Edits to a minibinder against ALG13

The target is UDP-N-acetylglucosamine transferase subunit ALG13 from an unclassified Microbacterium.

Target sequence: MPSVLDEFDAFASEAPEHALRVFVTLGTIRPYRFDALVEGVLSSGVATDSTVWQLGVTSRAGLPGKVFEQMSSAAFDEAVAEADVVVTHAGVGSILALLNAGKFPIVVARRRARGEHVDDHQLQAAALIERTGVGVVAEPHEVTPGLVEHAARMRVLAR

Starting binder sequence: MRLGVESDDEATRVYLRDPEDGGEWSLLLTLDKADDDRPDADEMFGRALREAMERNPLARRYLD

Folding the sequences together gives this model.
């Protein structure tokens, strides 16, 4: 039975030899926007023409890269595989998919106080990731070039 | 604390263990794969996780 249960662990690896490719995914919850995260990533300067944004109901003019409201499972998996760094809302399904793809996610919980969800329930998934060390938790303004560079050097392995 | 995940055709199961406290895997949450295609899946899974973490002594200790 040990080959069935995957224990996730994170480790440092070599930095990418190319400009960092960032995938930002906010989930598809309606009608709650997550503008703070989009603005945080934009203001940090890490987004480029290679950035992929999956934004749900959130919209912002002038984003570099490619923007999707929703993605098929295949498109999502491709965006994850091609990304050096994934910045994600703290959705349980999204996080599990990222870990299975070997990504060390930057996890940002939607907050009730900002109108981003009905309550603060995403904080629990974020806490789980932080406590188990398989990702990093940030507020929108904490998604800095340094954090993105750190996450780009990290990988998650199932054993 | 370590995170474990086990999947079969019907479910994904999430486990925790504390290597310093016996190191046994403790089942935290079972997610039915039939629910993966629901439009509200992420919300449903998130609320289930919150409830599971509040009830699991290992997880509850580390969430406050």
């Amino acid at each position: 039975m040990p080959s069935v249960l995957d224990e996730f662990d994170a480790f440092a690896s070599e930095a990418p030899e190319h400009a960092l490719r960032v995938f930002v995914t906010l989930g598809t919850i309606r009608p709650y926007r997550f503008d703070a995260l989009v603005e945080g990533v934009l203001s940090s300067g890490v987004a480029t023409d290679s950035t992929v944004w999956q934004l749900g109901v959130t919209s912002r003019a002038g984003l570099p890269g490619k923007v999707f409201e929703q993605m098929s499972s295949a498109a999502f998996d491709e965006a994850v595989a091609e990304a050096d760094v994934v910045v994600t809302h703290a959705g349980v399904g999204s996080i599990l998919a990222l870990l299975n793809a070997g990504k060390f996610p930057i996890v940002v919980a939607r907050r009730r106080a900002r109108g981003e969800h009905v309550d603060d329930h995403q904080l629990q998934a974020a806490a789980l990731i932080e406590r188990t060390g398989v990702g990093v938790v940030a507020e929108p303004h904490e998604v800095t070039p340094g954090l993105v560079e750190h996450a780009a050097r990290m990988r998650v392995l199932a054993r | 604390m370590r995170l474990g995940v086990e999947s079969d055709d019907e479910a994904t199961r999430v486990y925790l263990r504390d290597p310093e406290d016996g190191g046994e895997w403790s089942l935290l949450l079972t997610l039915d794969k039939a629910d993966d295609d629901r439009p509200d899946a992420d919300e449903m899974f998130g609320r289930a996780l919150r409830e599971a973490m509040e009830r699991n002594p290992l997880a509850r200790r580390y969430l406050d």

All structures and effects on binding described here come from computation, not from laboratory measurement.

Trial 1 introduces Leu3→Phe and Glu43→Gly into the parent (the best design so far, here the starting binder), and the predicted result is a large decline in binding. Binder Leu3, on the first strand, shares a backbone hydrogen bond with target Phe8 and rests against target Leu128 and Thr132. Phenylalanine keeps these contacts and also reaches target Phe8, Leu96 and Leu99, but binder Leu28 loses target Leu128. In the first helix, glycine gives up the contact of Glu43 with target His117 and may destabilize the helix. Either edit could be responsible.

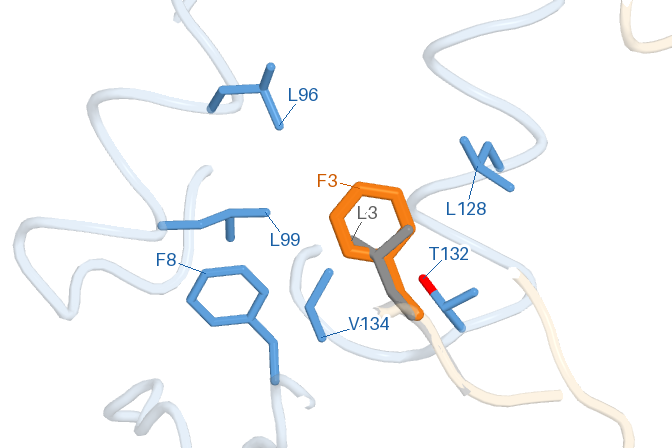
Leu3→Phe among target Phe8, Leu96, Leu99, Leu128 and Thr132, with the old side chain gray, the new one orange and target residues blue. These views use one predicted model apiece and draw its polar contacts as dashes; only those that persist from model to model count as bonds in the text.

In trial 2, Val5→Ala with Leu16→Met seems inconsequential for predicted binding, and the parent stays. Alanine preserves the first strand's backbone hydrogen bond to target Asp6 and its contact with target Phe8. Methionine, on the second strand, meets target Leu128 as leucine does. Both positions appear to tolerate these nonpolar replacements.

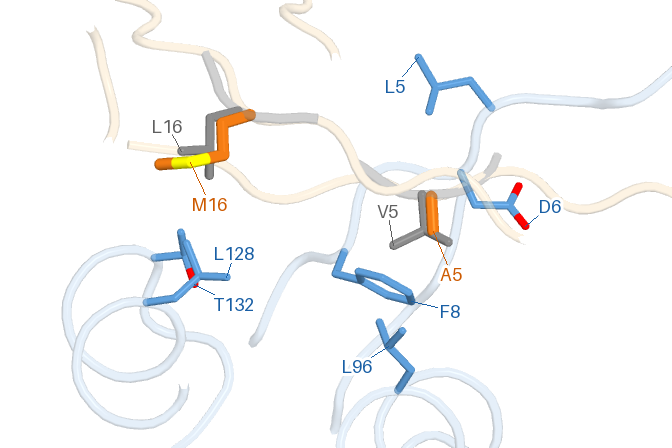
Val5→Ala and Leu16→Met near target Asp6, Phe8, Leu96 and Leu128.

Should Leu3→Tyr and Glu6→Phe be adopted, as in trial 3, the target is predicted to be held far more weakly. The variant has no reliable placement. Tyrosine would bring a bulky ring and a hydroxyl into the largely nonpolar site around target Leu128, which may be costly. Binder Glu6, which lies against target Leu5 in the parent, changes too, so the cause is unresolved.

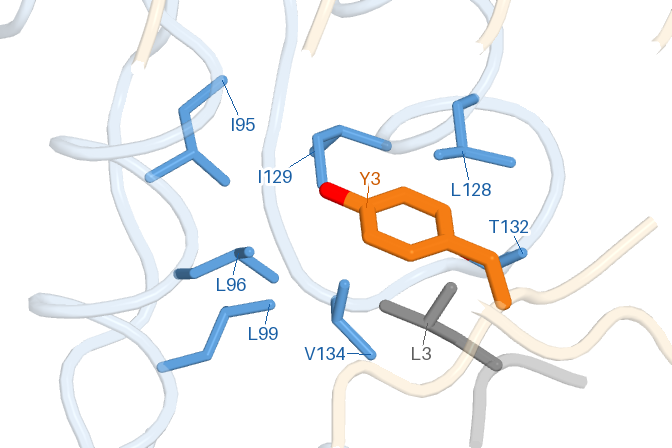
Leu3→Tyr, overlaid on the parent's pose, near target Leu96, Leu99, Leu128 and Thr132.

With Leu3→Phe and Gly4→Ala applied in trial 4, modelled binding is greatly reduced. Alanine adds contacts with target Leu5 and Glu7, which glycine only grazes. Phenylalanine makes the same extra contacts as in trial 1, and binder Leu28 again loses target Leu128. The repetition suggests that the ring disturbs neighboring packing, although it is never tested alone.

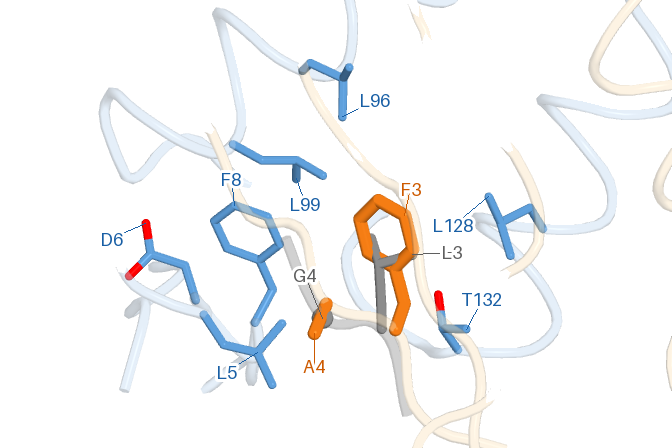
Leu3→Phe and Gly4→Ala near target Leu5, Asp6, Phe8, Leu96 and Leu128.

Trial 5, Leu49→Lys with Tyr62→His, is expected to weaken binding sharply. No dependable complex emerges. In the parent, Leu49 on the first helix covers target Val92, Ala125 and Leu128, a nonpolar patch where a lysine charge would probably be poorly accommodated. Histidine shortens the side chain at position 62, on the second helix, where tyrosine lies against and hydrogen bonds with target Arg131.

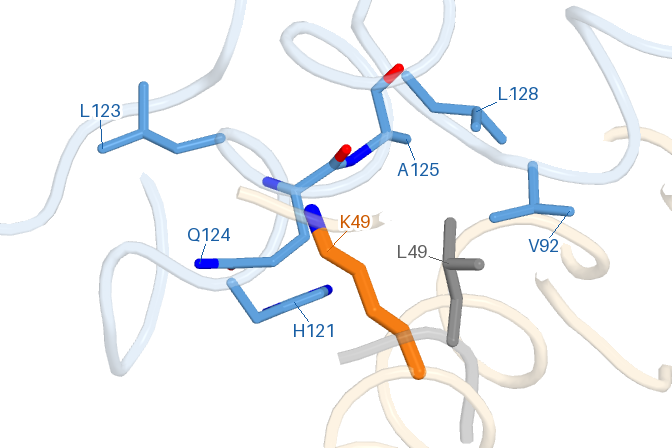
Leu49→Lys, overlaid on the parent's pose, near target Val92, Gln124, Ala125 and Leu128.

What Leu3→Phe and Asp42→Met do to predicted binding in trial 6 is reduce it severely. The binder's position becomes uncertain. Binder Asp42 only brushes target His89, Gly91 and Val92, so its contacts say little about the effect of a longer, nonpolar side chain. The result agrees with the earlier losses that involve a ring at position 3.

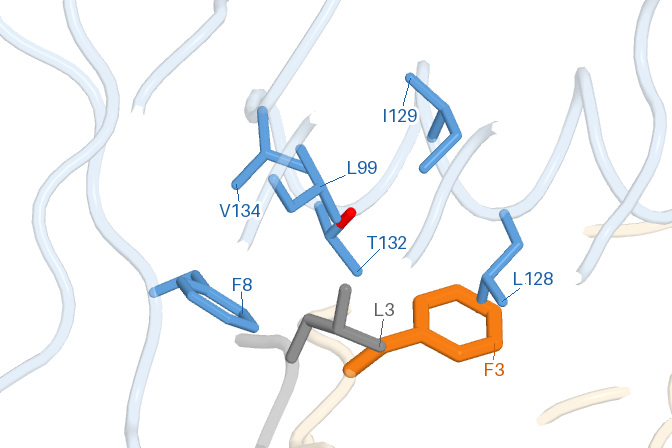
Leu3→Phe, overlaid on the parent's pose, near target Phe8, Leu99, Leu128 and Thr132.

Trial 7 introduces Asp21→Ala and Asp35→Glu, giving no appreciable shift in predicted binding. Both positions lie in binder loops and make no consistent contact with the target before or after, which probably explains the tolerance. The starting binder remains the parent.

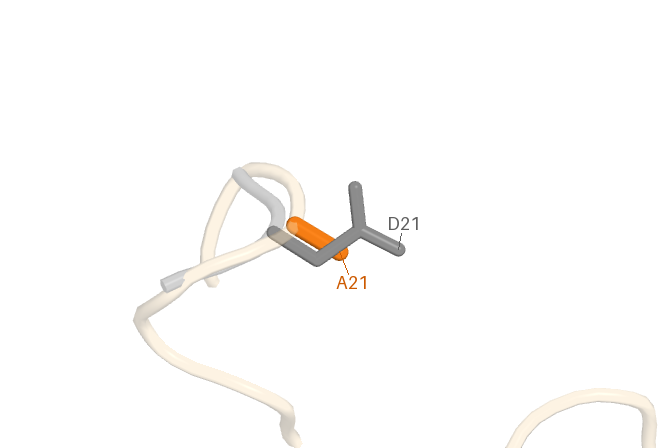
Asp21→Ala, with no target residue close enough to be drawn.

In trial 8, Val5→Ile with Leu16→Ile seems favorable to predicted binding. Binder Ile5 keeps the backbone hydrogen bond to target Asp6 and the contact with target Phe8, and its extra carbon reaches target Leu96. Binder Ile16, by contrast, largely withdraws from target Leu128. The added nonpolar contact may help, as may isoleucine's preference for strands, but neither edit is isolated. Both carry forward into the new parent.

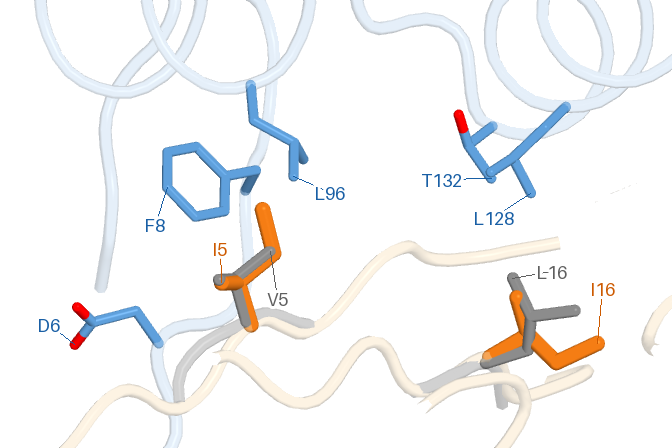
Val5→Ile and Leu16→Ile near target Asp6, Phe8, Leu96 and Leu128.

Should Arg2→Lys and Leu28→Phe be adopted, as in trial 9, the target is expected to be held more weakly. Binder Arg2 forms salt bridges with target Glu7 and Asp9. Lysine retains only the bridge to Asp9, perhaps because one amino group spans two carboxylates less readily than arginine's broad tip. On the third strand, phenylalanine scarcely meets target Leu128, which leucine contacts directly. Binder Asp42 and Phe45 also lose contacts around target Gly91 to Gly93, and gains elsewhere apparently do not compensate.

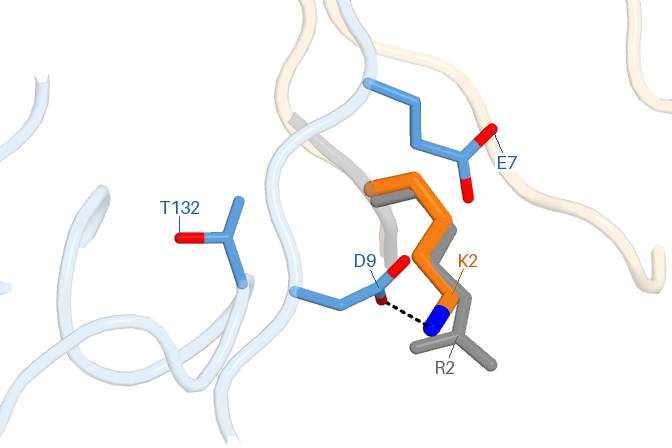
Arg2→Lys near target Glu7, Asp9 and Thr132.

With Ile5→Glu and Tyr62→Trp applied in trial 10, modelled binding is enhanced. Glutamate preserves the contacts with target Asp6 and Phe8, and exchanges packing on target Leu96 for a hydrogen bond to target Asn100. Binder Val14 now covers Leu96. The larger ring of tryptophan stays against target Arg131 and extends to target Leu128, while binder Leu49 leaves target Val92 and Leu128 for Gln124. The new polar link and the broader aromatic contact are both plausible contributors. The parent now carries Glu5, Ile16 and Trp62.

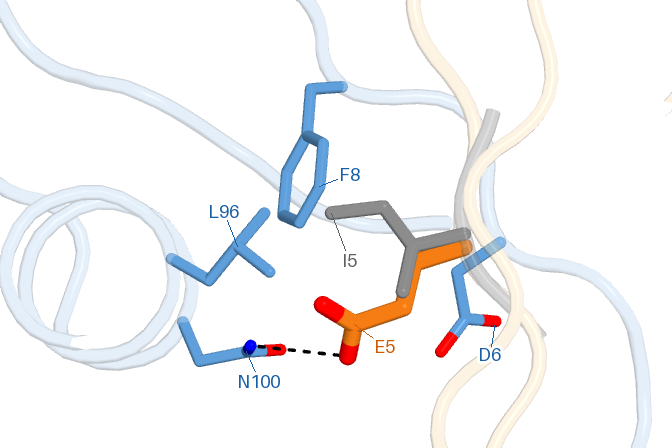
Ile5→Glu near target Asp6, Phe8, Leu96 and Asn100.

Trial 11, Glu5→Val with Trp62→Tyr, is expected to weaken binding. These edits restore two starting residues and remove both the hydrogen bond to target Asn100 and the contact of position 62 with target Leu128. Binder Val14 also loses target Leu96. The reversal supports the value of Glu5 and Trp62 together, without dividing the credit between them.

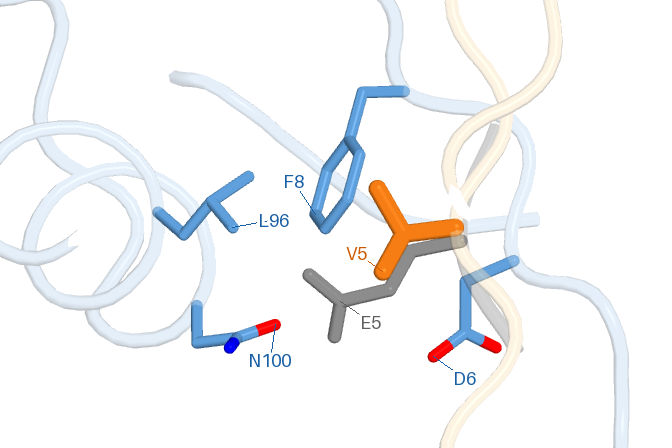
Glu5→Val near target Asp6, Phe8, Leu96 and Asn100.

What Asp40→Asn and Asp42→Arg do to predicted binding in trial 12 is reduce it greatly. No trustworthy pose is found. Binder Asp40, in a loop, has no persistent target contact, and Asp42 only grazes target His89, Gly91, Val92 and His121. Arginine may be too long or wrongly charged for this site. Acidic residues near the start of a helix also tend to stabilize it, so the binder's own fold could suffer.

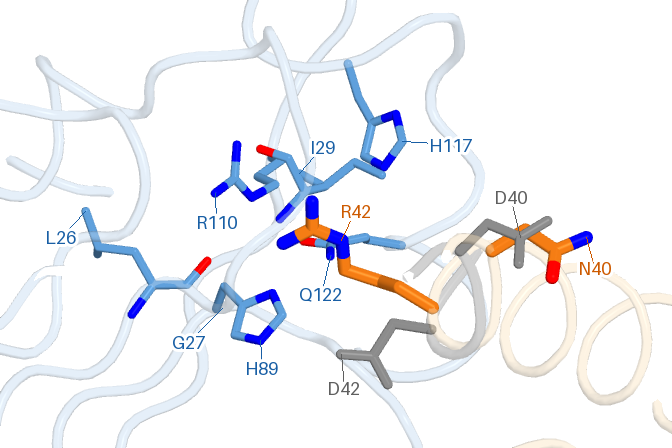
Asp42→Arg and Asp40→Asn, overlaid on the parent's pose, near target Ile29, His89, Arg110 and His117.

Trial 13 introduces Trp25→His and Asp42→Ile, and the predicted result is a steep decline in binding. The complex is again poorly defined. Binder Trp25, in a loop, lies across target Leu5 and Glu7, and the smaller, more polar histidine would probably cover them less well. Isoleucine places a branched, nonpolar side chain at position 42, so both edits are possible causes.

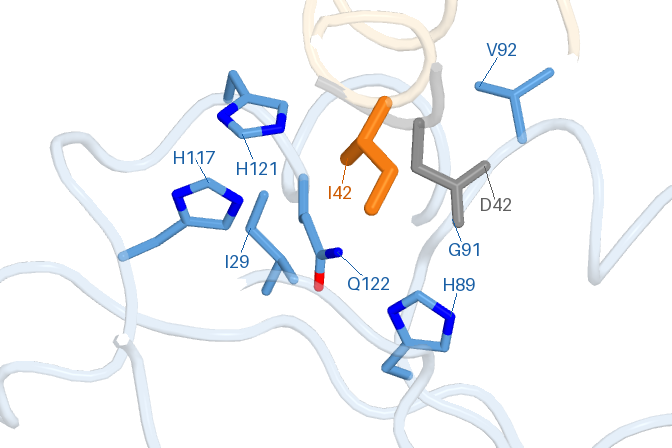
Asp42→Ile, overlaid on the parent's pose, near target His89, Gly91, Val92 and His121.

In trial 14, Tyr15→Thr with Glu43→Asp seems strongly unfavorable to predicted binding. The variant cannot be placed with confidence. Threonine removes the second-strand ring that rests on target Leu5. Aspartate keeps the charge of binder Glu43 but is one carbon shorter, and may fall short of its partners, target Ile29, His117 and His121.

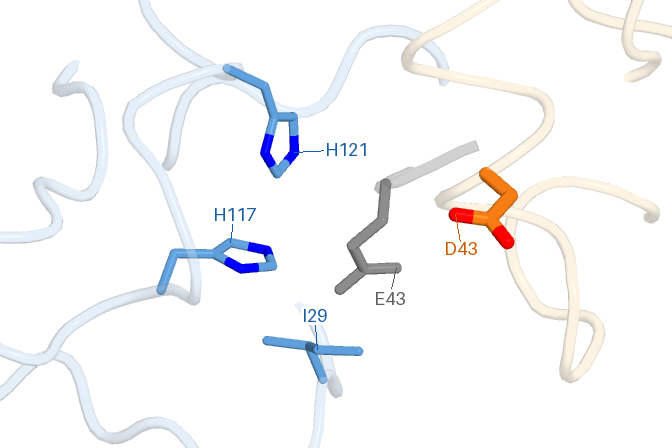
Glu43→Asp, overlaid on the parent's pose, near target Ile29, His117 and His121.

Should Trp25→Tyr and Leu31→Thr be adopted, as in trial 15, the target is predicted to be held much more weakly. No convincing binding mode results. Tyrosine remains aromatic but offers target Leu5 and Glu7 less surface than tryptophan. Binder Leu31, on the third strand, makes only marginal contact with target Val92 and Leu96, so any cost of threonine might lie in the binder's internal packing.

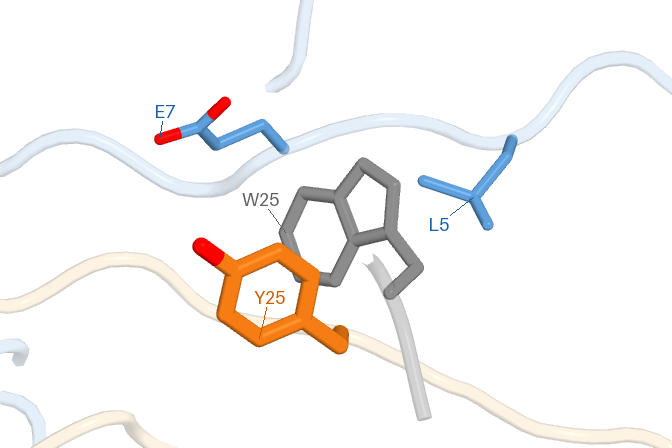
Trp25→Tyr, overlaid on the parent's pose, near target Leu5 and Glu7.

With Glu5→Asp and Arg47→Gln applied in trial 16, modelled binding is greatly reduced. Position 5 loses its contacts with target Asp6, Phe8 and Asn100 and ends up loosely beside target Ile29, Gly91, Val92 and His121. Position 47, on the first helix, moves from the vicinity of target Val118 to hydrogen bond with the backbone of target Met1. These new neighbors imply a different binding arrangement. Aspartate's low preference for strands may contribute, but the contacts do not identify the trigger.

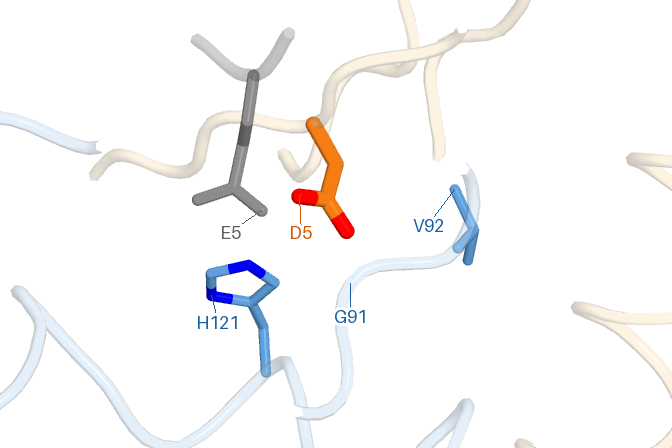
Glu5→Asp, with the parent overlaid on the new pose, near target Gly91, Val92 and His121.

Trial 17, Tyr15→Lys with Leu28→Glu, is expected to weaken binding drastically. The variant finds no reliable position on the target. In the parent, Tyr15 contacts target Leu5 and Leu28 contacts target Leu128. Each edit sets a charge against a leucine, which probably sacrifices nonpolar packing and makes burial costly.

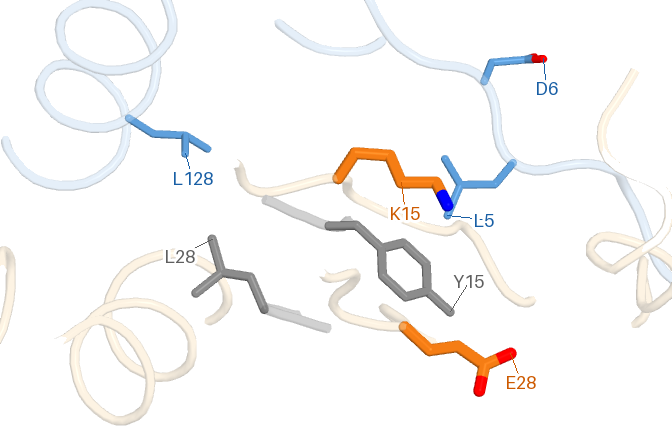
Tyr15→Lys and Leu28→Glu, overlaid on the parent's pose, near target Leu5, Asp6 and Leu128.

What Asp42→Tyr and Trp62→Ile do to predicted binding in trial 18 is reduce it sharply. Tyrosine gains firm contacts with target Ile29 and His89, and isoleucine touches target Ala127 as well as Leu128 and Arg131. However, the binder shifts, and its Met53 loses target Leu128. Bulk at position 42 may displace the binder, consistent with the methionine, arginine and isoleucine variants there, although each includes a second edit.

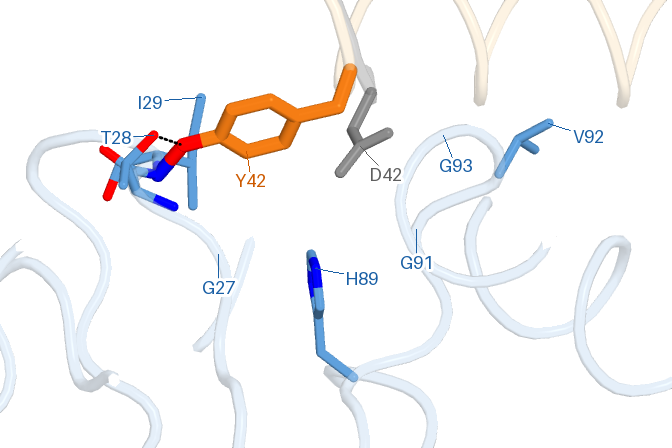
Asp42→Tyr near target Ile29, His89, Gly91 and Val92.

Trial 19 introduces Glu5→Lys and Ser7→Gln, giving a decline in predicted binding. Lysine retains the contacts with target Asp6 and Phe8 and the hydrogen bond to target Asn100, so that bond alone does not secure the parent's standing. Further along the first strand, glutamine loses the backbone hydrogen bond between binder Ser7 and target Ser3. Binder Met53 also loses target Leu128. These losses or the charge reversal could account for the decline.

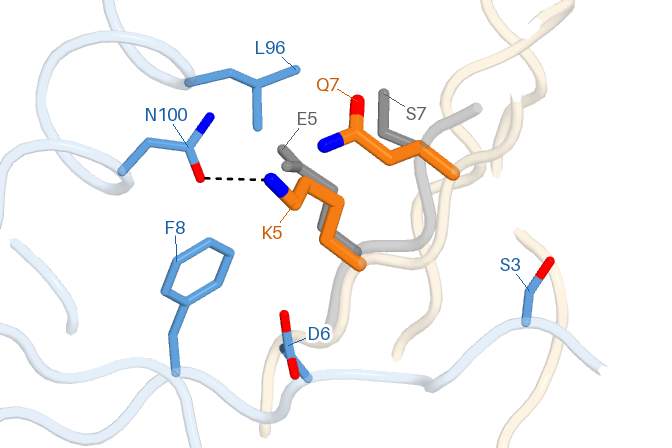
Glu5→Lys and Ser7→Gln near target Ser3, Asp6, Phe8 and Asn100.

The best design overall is that of trial 10, which differs from the start by Val5→Glu, Leu16→Ile and Tyr62→Trp. It is predicted to bind far better than the starting binder, with a confidently modelled interface.

Final binder sequence: MRLGEESDDEATRVYIRDPEDGGEWSLLLTLDKADDDRPDADEMFGRALREAMERNPLARRWLD

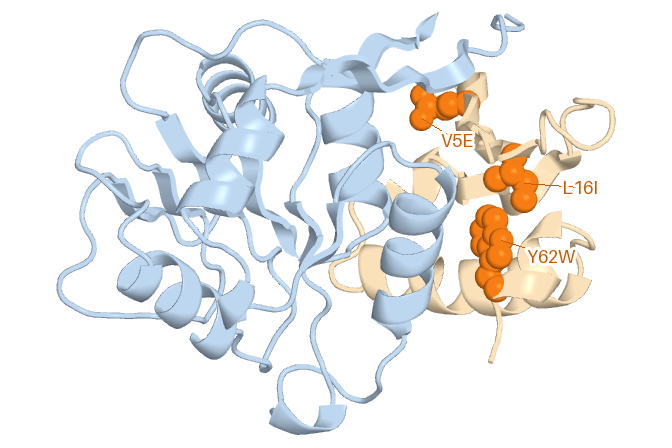
The final complex, with the target pale blue, the binder pale orange and the side chains that differ from the start as orange spheres.

The predictions favor a binder whose first strand pairs with the target, through backbone hydrogen bonds from binder positions 3 and 5 to target Phe8 and Asp6. Along this strand they favor arginine at position 2 for target Glu7 and Asp9, leucine at 3, glutamate at 5 within reach of target Asn100, and serine at 7 beside target Ser3. Binder Tyr15 and Trp25 supply aromatic cover for target Leu5, and binder Arg17 adds a salt bridge to target Glu7.

On the target's helices, the predictions favor nonpolar side chains. Binder Leu3, Leu28, Met53 and Trp62 surround target Leu128, with Trp62 also lying against target Arg131. Binder Val14, Phe45 and Leu49 cover target Leu96, Val92 and Ala125, respectively. Near the target's histidines, the favored designs keep a small aspartate at binder position 42 and the longer glutamate at 43.

The predictions disfavor rings at binder position 3, larger side chains at 42, smaller ones at 15, 25 and 43, aspartate at 5, and charges at 28 and 49. Because every trial pairs two edits, these assignments to single positions remain inferences, and added contacts alone do not ensure better predicted binding.